# Side-chain replacements in a minibinder against a YbaB/EbfC family protein

The target was the YbaB/EbfC family nucleoid-associated protein of Streptomyces shenzhenensis.

Target sequence: MPSDTTPDIQQLFQQTRAMQEGFNRLQQELGNRTFEASAGGLVTVVTDTSGSLLDVTFASEAADTSLDRLAELIVSAAADAGAAARHAAEERLTPLIKLFNPNNQS

Starting binder sequence: MSEEERRRAERERNRRFMEWVLESVREAVDNILEQFLELVPDSGDDNAGELYEELKREREKTYDSIASFLRFNFNN

Backbone model:
Amino acid sequence: MPSDTTPDIQQLFQQTRAMQEGFNRLQQELGNRTFEASAGGLVTVVTDTSGSLLDVTFASEAADTSLDRLAELIVSAAADAGAAARHAAEERLTPLIKLFNPNNQS
Amino acid sequence: MSEEERRRAERERNRRFMEWVLESVREAVDNILEQFLELVPDSGDDNAGELYEELKREREKTYDSIASFLRFNFNN
């Protein structure tokens, strides 16, 4: 009985585990990141990779700015930080997904 | 462009990306399972059924992890 096939089956398990391990490393890398965006020169927002707010800070000129305007700027900065987070995740996922399916070069 | 139009475009971009990722992962995992089935007749391994189920579980675990990540980070 040739034993070549057992190493080939072992390689399939290795490939499957490599996919999960690569994704786990990606999640850990992204989970350590924060994303920052500013709006109107007055508001800076920091989020995690999910877009959850971690911090909001204001320039000193914000004291002279209406609460309605500051609210608009917070929403805008939060949206921008969330988009940056998703783009970073996409940038990391795309090459990993292409490695999972090497014949898909798009 | 209005803020509403920007958010709508971002949601559609996220949806297309999620679909591409999930389809690509499913294709890759299905391909691995098919390769396993092609190897089993030659292996002579009495526990091939157990190995197949283990490989299938690993595949589903990977898919579920990626789907959860996408839903949590890309779902609007």

Nothing was measured in the laboratory, and every structure and effect on binding described here is a model's prediction.

1. The first variant changed binder arginine 6 to lysine. Arg6 had made no steady contact with the target. The replacement gave a likely better binder than the starting design and was carried forward. Lys6 formed a salt bridge with target Asp80. Both side chains are positively charged, so the gain probably came from how the lysine's amino group could be placed against the carboxylate.

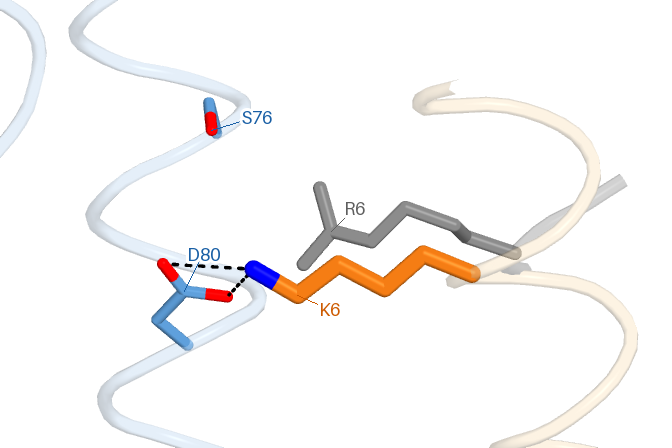
Binder arginine 6 to lysine near target Ser76 and Asp80, with the old side chain in gray, the new one in orange and the target's residues in blue. Only one of the repeated predictions is pictured each time, with dashes for its possible hydrogen bonds; a bond that most other predictions lack is treated as absent in the text.

2. Binder asparagine 73 was changed to phenylalanine, and asparagine 76 to glutamine. Asn73 had hydrogen-bonded to the backbone of target Ser50, while Asn76 had no steady partner. In this variant, predicted binding was stronger than in the best design so far, and both replacements were kept alongside Lys6. Phe73 packed against target Gln27, Leu30, Thr49 and Ala89, and Gln76 remained free. Elsewhere, binder Val25 gained contact with target Phe23, and binder Ala28 and Val29 with target Met19. Burial of the ring on a largely nonpolar patch was the likeliest cause, although the replacements were not tested separately.

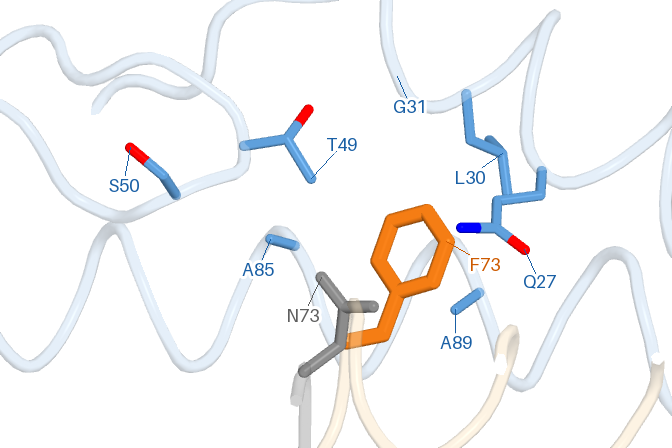
Binder asparagine 73 to phenylalanine, with target Gln27, Leu30, Thr49, Ser50 and Ala89.

3. Binder alanine 28 was changed to isoleucine, and isoleucine 32 to phenylalanine. Ala28 had touched target Met19, and Ile32 had lain against target Leu12 and Gln15. Following these replacements, the target was predicted to be bound far worse than by the best design so far, and neither was kept. Ile28 reached target Phe100 and Asn101 as well as Met19, but Phe32 exchanged the earlier partners for target Thr16. Binder Val25 and Val29 lost their contacts. The added bulk may have pushed the helices apart, though this variant alone could not show which residue was responsible.

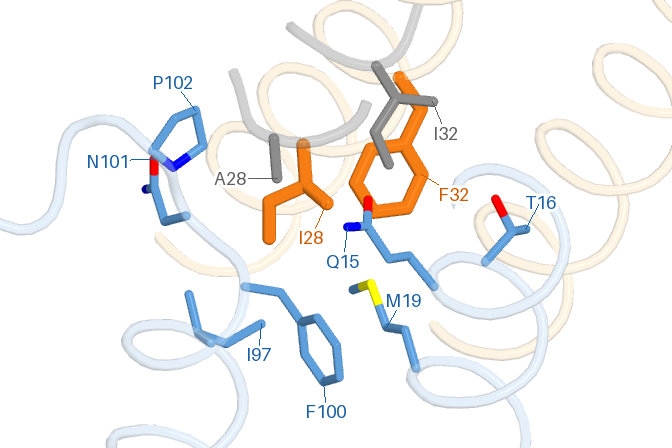
Binder alanine 28 to isoleucine and isoleucine 32 to phenylalanine, with target Gln15, Thr16, Met19, Phe100 and Asn101.

4. Binder glutamate 10 was changed to leucine, and threonine 62 to valine. Glu10 had touched target Ala83 and hydrogen-bonded to target His87. Thr62 had packed on target Met19 and hydrogen-bonded to Gln20 and the Thr16 backbone. The pair gave a binder likely on par with the best design so far and was not adopted. Leu10 made no steady contact, whereas Val62 packed against all of threonine's former partners. Valine has nearly the shape of threonine, which suggested that fit mattered more here than the hydroxyl, unless the two replacements offset each other.

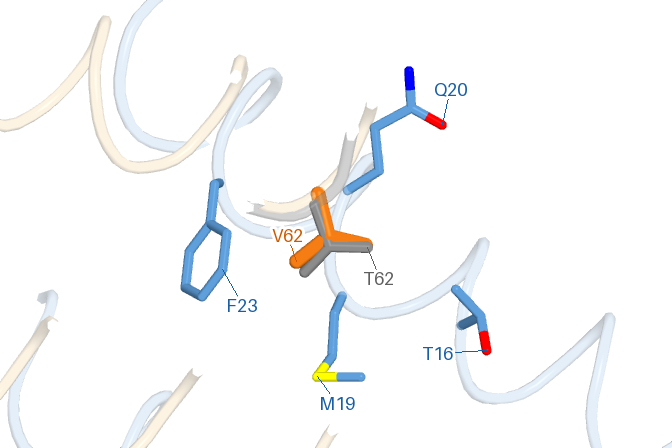
Binder threonine 62 to valine, with target Thr16, Met19, Gln20 and Phe23.

5. Binder glutamate 3, which had only grazed target Ser76, was changed to alanine. In this variant, computed binding was about as strong as in the best design so far, which stayed in place. Ala3 made no steady contact, and binder Glu10 picked up a salt bridge with target Arg86. Position 3 appeared to lie at the rim of the interface, where shortening a side chain cost little.

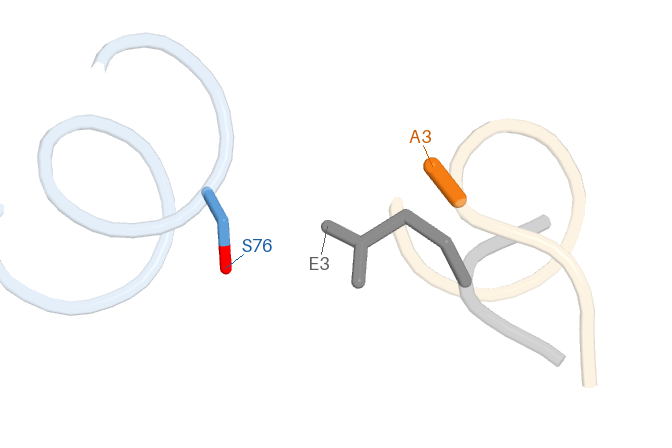
Binder glutamate 3 to alanine, with target Ser76.

6. Binder arginine 13 was changed to aspartate. Arg13 had formed a hydrogen bond with target His87 and a salt bridge with target Glu90. After this replacement, the target was expected to be bound far worse than by the best design so far, and the arginine stayed. The complex could not be modelled with confidence, so no new contacts could be assigned. A short acidic side chain would presumably lose arginine's reach and face Glu90 with a like charge.

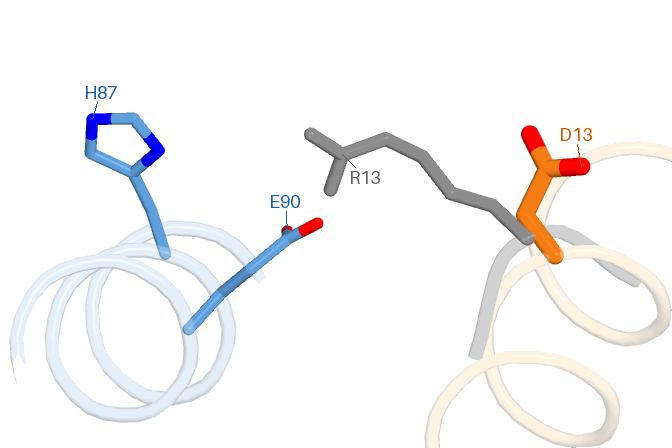
Binder arginine 13 to aspartate, with target His87 and Glu90.

7. Binder phenylalanine 69 was changed to tryptophan. Phe69 had nestled among target Leu26, Gln27, Leu30, Ala89 and Leu93. The replacement gave a likely much poorer binder than the best design so far and was discarded. Trp69 kept most of these neighbors but traded Leu26 for target Phe23, while binder Val21, Val25 and Ala28 lost packing contacts. The larger indole probably did not fit a site already filled by a phenyl ring, and so displaced the binder's other helix.

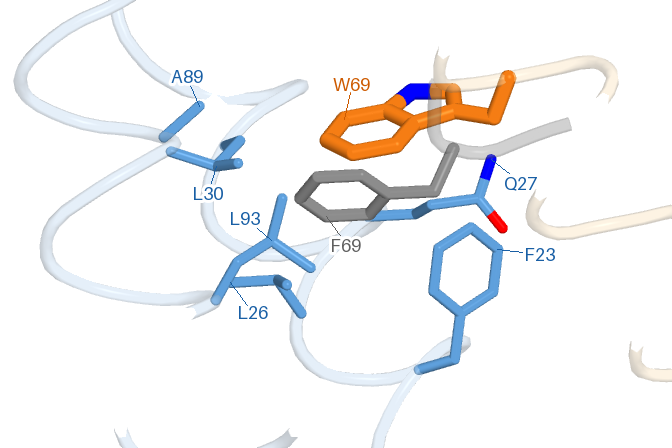
Binder phenylalanine 69 to tryptophan, with target Phe23, Leu26, Gln27, Leu30, Ala89 and Leu93.

8. Binder glutamate 10 was changed to asparagine, and isoleucine 32 to phenylalanine. The original residues had contacted target Ala83 and His87, and target Leu12 and Gln15, respectively. In this variant, predicted binding was far weaker than in the best design so far, and both replacements were dropped. No reliable arrangement of the complex emerged. Suspicion fell on Phe32, which had also been present in variant 3, but a contribution from Asn10 could not be excluded.

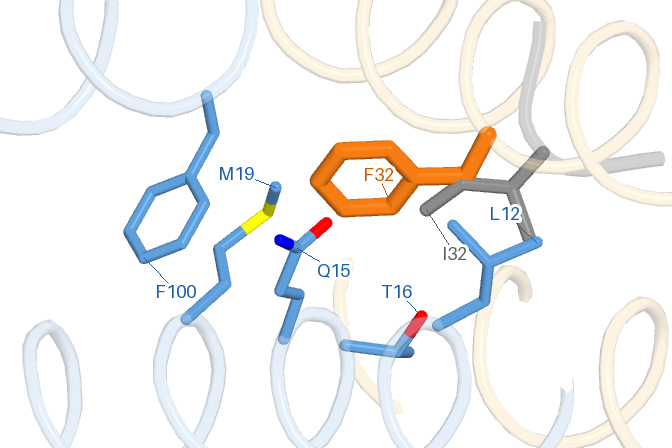
Binder isoleucine 32 to phenylalanine, with target Leu12, Gln15, Thr16, Met19 and Phe100.

9. Binder alanine 28, which had rested against target Met19, was changed to isoleucine on its own. Following this replacement, the target was predicted to be bound about as well as by the best design so far, and the alanine was retained. Ile28 added contacts with target Phe100 and Asn101, but binder Val29 left Met19 and binder Thr62 lost its hydrogen bond to the target backbone. The site apparently had room for the larger residue, with gains and losses roughly cancelling.

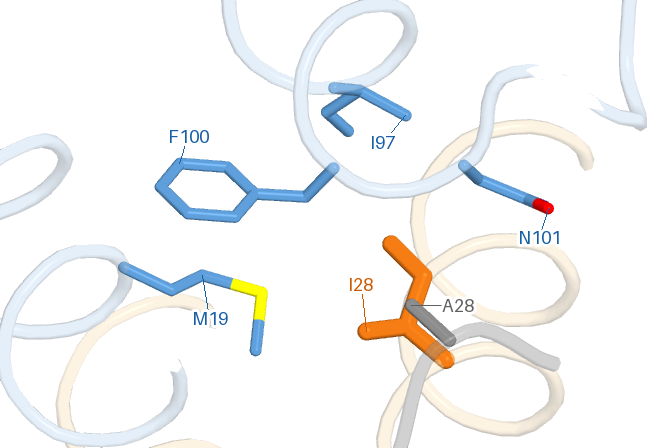
Binder alanine 28 to isoleucine, with target Met19, Ile97, Phe100 and Asn101.

10. Binder isoleucine 32, which had packed against target Leu12 and Gln15, was changed to phenylalanine on its own. The result was likely a much poorer binder than the best design so far and was set aside. Phe32 moved off Leu12 to lie on Gln15 and Thr16, and binder Val21, Val25 and Ala28 lost their hold on target Leu93, Phe23 and Met19. The rigid ring seemed too bulky for this spot along helix 1. This replacement was enough by itself to account for the predicted losses in variants 3 and 8.

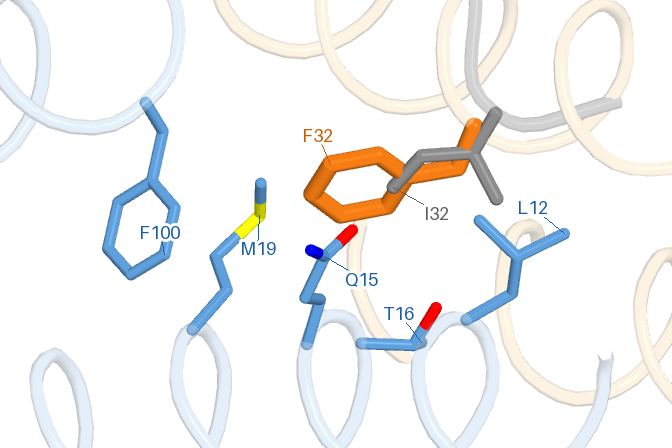
Binder isoleucine 32 to phenylalanine, with target Leu12, Gln15, Thr16, Met19 and Phe100.

11. Binder threonine 62 was changed to serine. Thr62 had combined packing on target Met19 with hydrogen bonds to Gln20 and the Thr16 backbone. In this variant, modelled binding was far weaker than in the best design so far, so the threonine stayed. Ser62 kept only the bond to Gln20, and binder Ala28 also lost contact with Met19. Serine preserves threonine's hydroxyl, whereas the valine tolerated in variant 4 preserves its branched shape. The comparison suggested that filling the space beside Met19 was this residue's more important role.

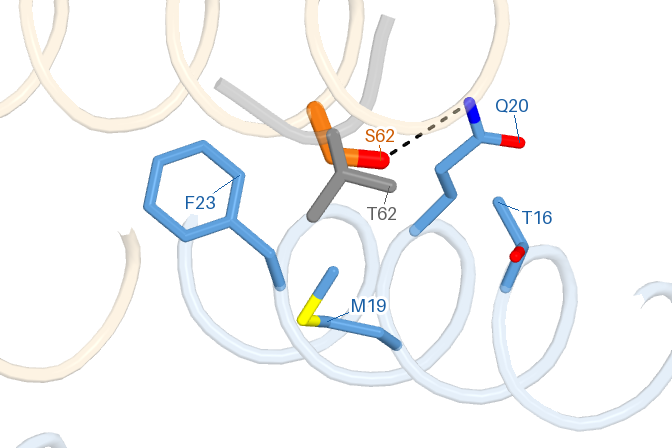
Binder threonine 62 to serine, with target Thr16, Met19, Gln20 and Phe23.

12. Binder phenylalanine 36 was changed to valine, and phenylalanine 74 to alanine. Phe36 had packed on target Ile9, and Phe74 on target Arg86 and Ala89. After these replacements, the target was expected to be bound far worse than by the best design so far, and both rings were retained. The model could not place the binder confidently. Removing nonpolar surface at opposite ends of the interface was a plausible cause, but the share of each replacement was unknown.

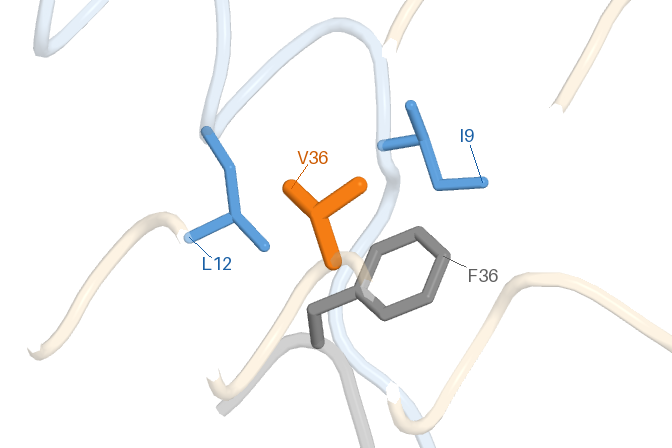
Binder phenylalanine 36 to valine, with target Ile9 and Leu12.

13. Binder phenylalanine 73 was changed to valine. Phe73 had covered target Gln27, Leu30, Thr49 and Ala89. The replacement gave a likely much poorer binder than the best design so far and was not kept. Val73 touched Thr49, Ala89 and target Arg86 but no longer reached Gln27 or Leu30. Binder Glu10 and Arg13 also lost their hydrogen bonds to target His87. Since the earlier asparagine had also failed to cover this patch, the position seemed to need size as well as nonpolar character.

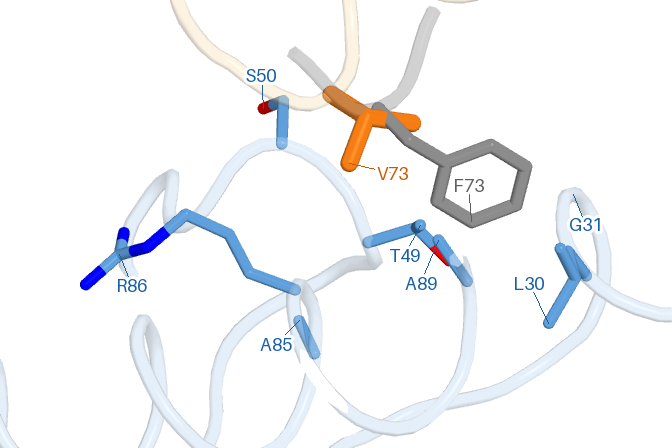
Binder phenylalanine 73 to valine, with target Leu30, Thr49, Arg86 and Ala89.

14. Binder leucine 39 was changed to tyrosine, and serine 65 to glutamine. Leu39 had lain against target Asp8 and Leu12, while Ser65 had touched target Phe23 and hydrogen-bonded to Asn24. In this variant, predicted binding was far weaker than in the best design so far, and neither replacement was adopted. Tyr39 gained a hydrogen bond to Asp8 but left Leu12. Gln65 packed on target Gln20 and Phe23 without bonding to Asn24, and binder Glu58 lost its salt bridge with target Arg17. Either larger residue might have disturbed the fit.

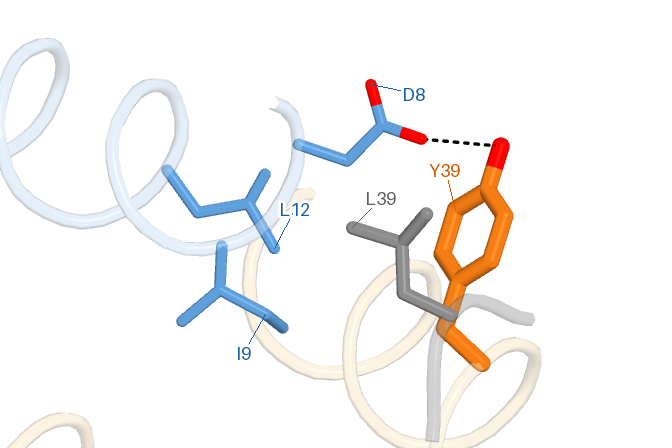
Binder leucine 39 to tyrosine, with target Asp8, Ile9 and Leu12.

15. Binder tryptophan 20, which had spread across target Thr94, Ile97 and Lys98, was changed to lysine. Following this replacement, the target was predicted to be bound far worse than by the best design so far, and the tryptophan stayed. Lys20 made no steady contact, and nearby binder Val21, Val25 and Ala28 lost packing. A flexible, charged chain was probably a poor substitute for the broad indole surface, especially next to the positive Lys98.

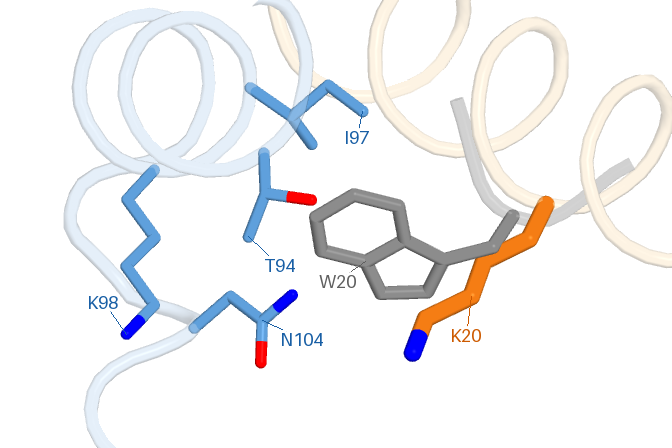
Binder tryptophan 20 to lysine, with target Thr94, Ile97, Lys98 and Asn104.

16. Binder glutamate 58 was changed to arginine. Glu58 had formed a salt bridge with target Arg17, hydrogen-bonded to target Gln20 and packed on Phe13 and Thr16. The replacement gave a likely much poorer binder than the best design so far and was discarded. Arg58 kept the packing on Phe13 and Thr16 and bonded to the Phe13 backbone, but it lost Gln20 and brought a positive charge close to Arg17. Turning attraction into repulsion was the probable reason for the decline.

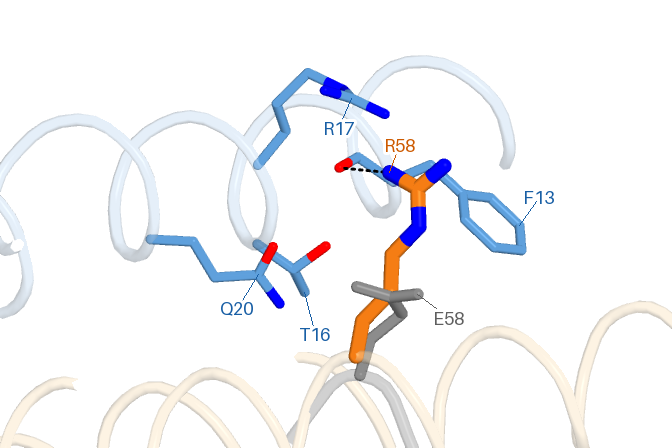
Binder glutamate 58 to arginine, with target Phe13, Thr16, Arg17 and Gln20.

17. Binder phenylalanine 17 was changed to valine, and glutamate 58 to histidine. Phe17 had packed on target Glu90 and Leu93, while Glu58 had paired with target Arg17 and bonded to Gln20. In this variant, computed binding was far weaker than in the best design so far, and neither replacement was kept. Val17 touched only Glu90, and binder Val21 and Ile66 also came away from Leu93. His58 hydrogen-bonded to target Thr16 but formed no salt bridge. Both the uncovered leucine and the missing charge pair may have contributed.

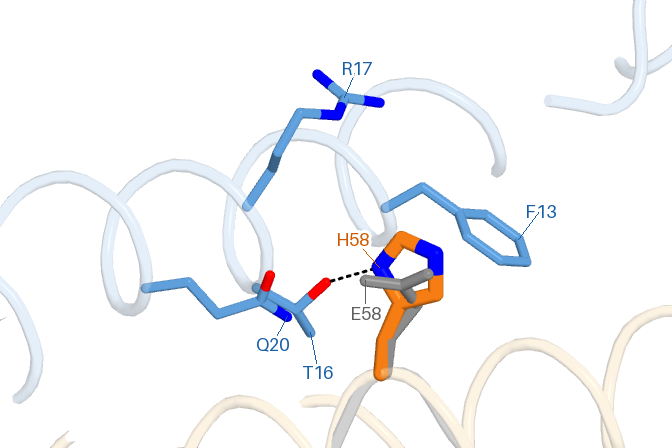
Binder glutamate 58 to histidine, with target Phe13, Thr16, Arg17 and Gln20.

The best design overall was variant 2, carrying Lys6, Phe73 and Gln76. It was predicted to bind far better than the starting design, and its interface was modelled with confidence.

Final binder sequence: MSEEEKRRAERERNRRFMEWVLESVREAVDNILEQFLELVPDSGDDNAGELYEELKREREKTYDSIASFLRFFFNQ

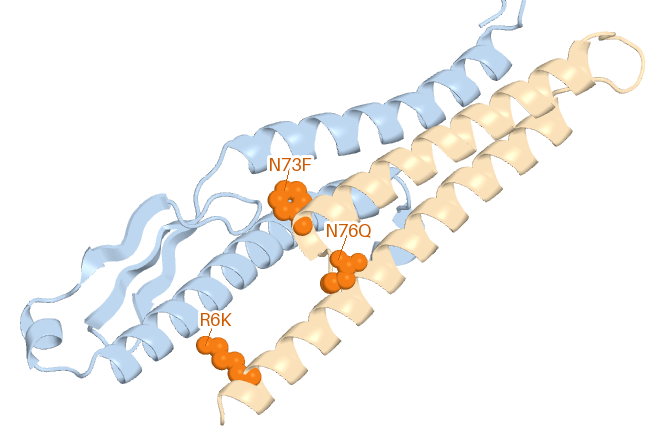
The final complex, with the target in pale blue, the binder in pale orange and the side chains that differ from the start as orange spheres.

Against this target, the predictions favored closely fitted nonpolar packing from both binder helices. They favored phenylalanine at binder positions 69 and 73, around target Leu30 and Ala89, and tryptophan at 20, over target Ile97. Isoleucine suited position 32, beside target Leu12, and a small branched residue suited 62, beside target Met19. Binder Phe17, Phe36, Leu39, Ser65 and Phe74 also lined the interface, but were tested only in paired replacements. Positions 3 and 28 tolerated the changes tried.

The predictions also favored complementary charges, with binder Lys6 facing target Asp80, binder Arg13 facing target Glu90 and binder Glu58 facing target Arg17. They weighed against reversing the charge at 13 or 58, enlarging 32 or 69, shrinking 62 or 73, and replacing the ring at 20 with a charged chain.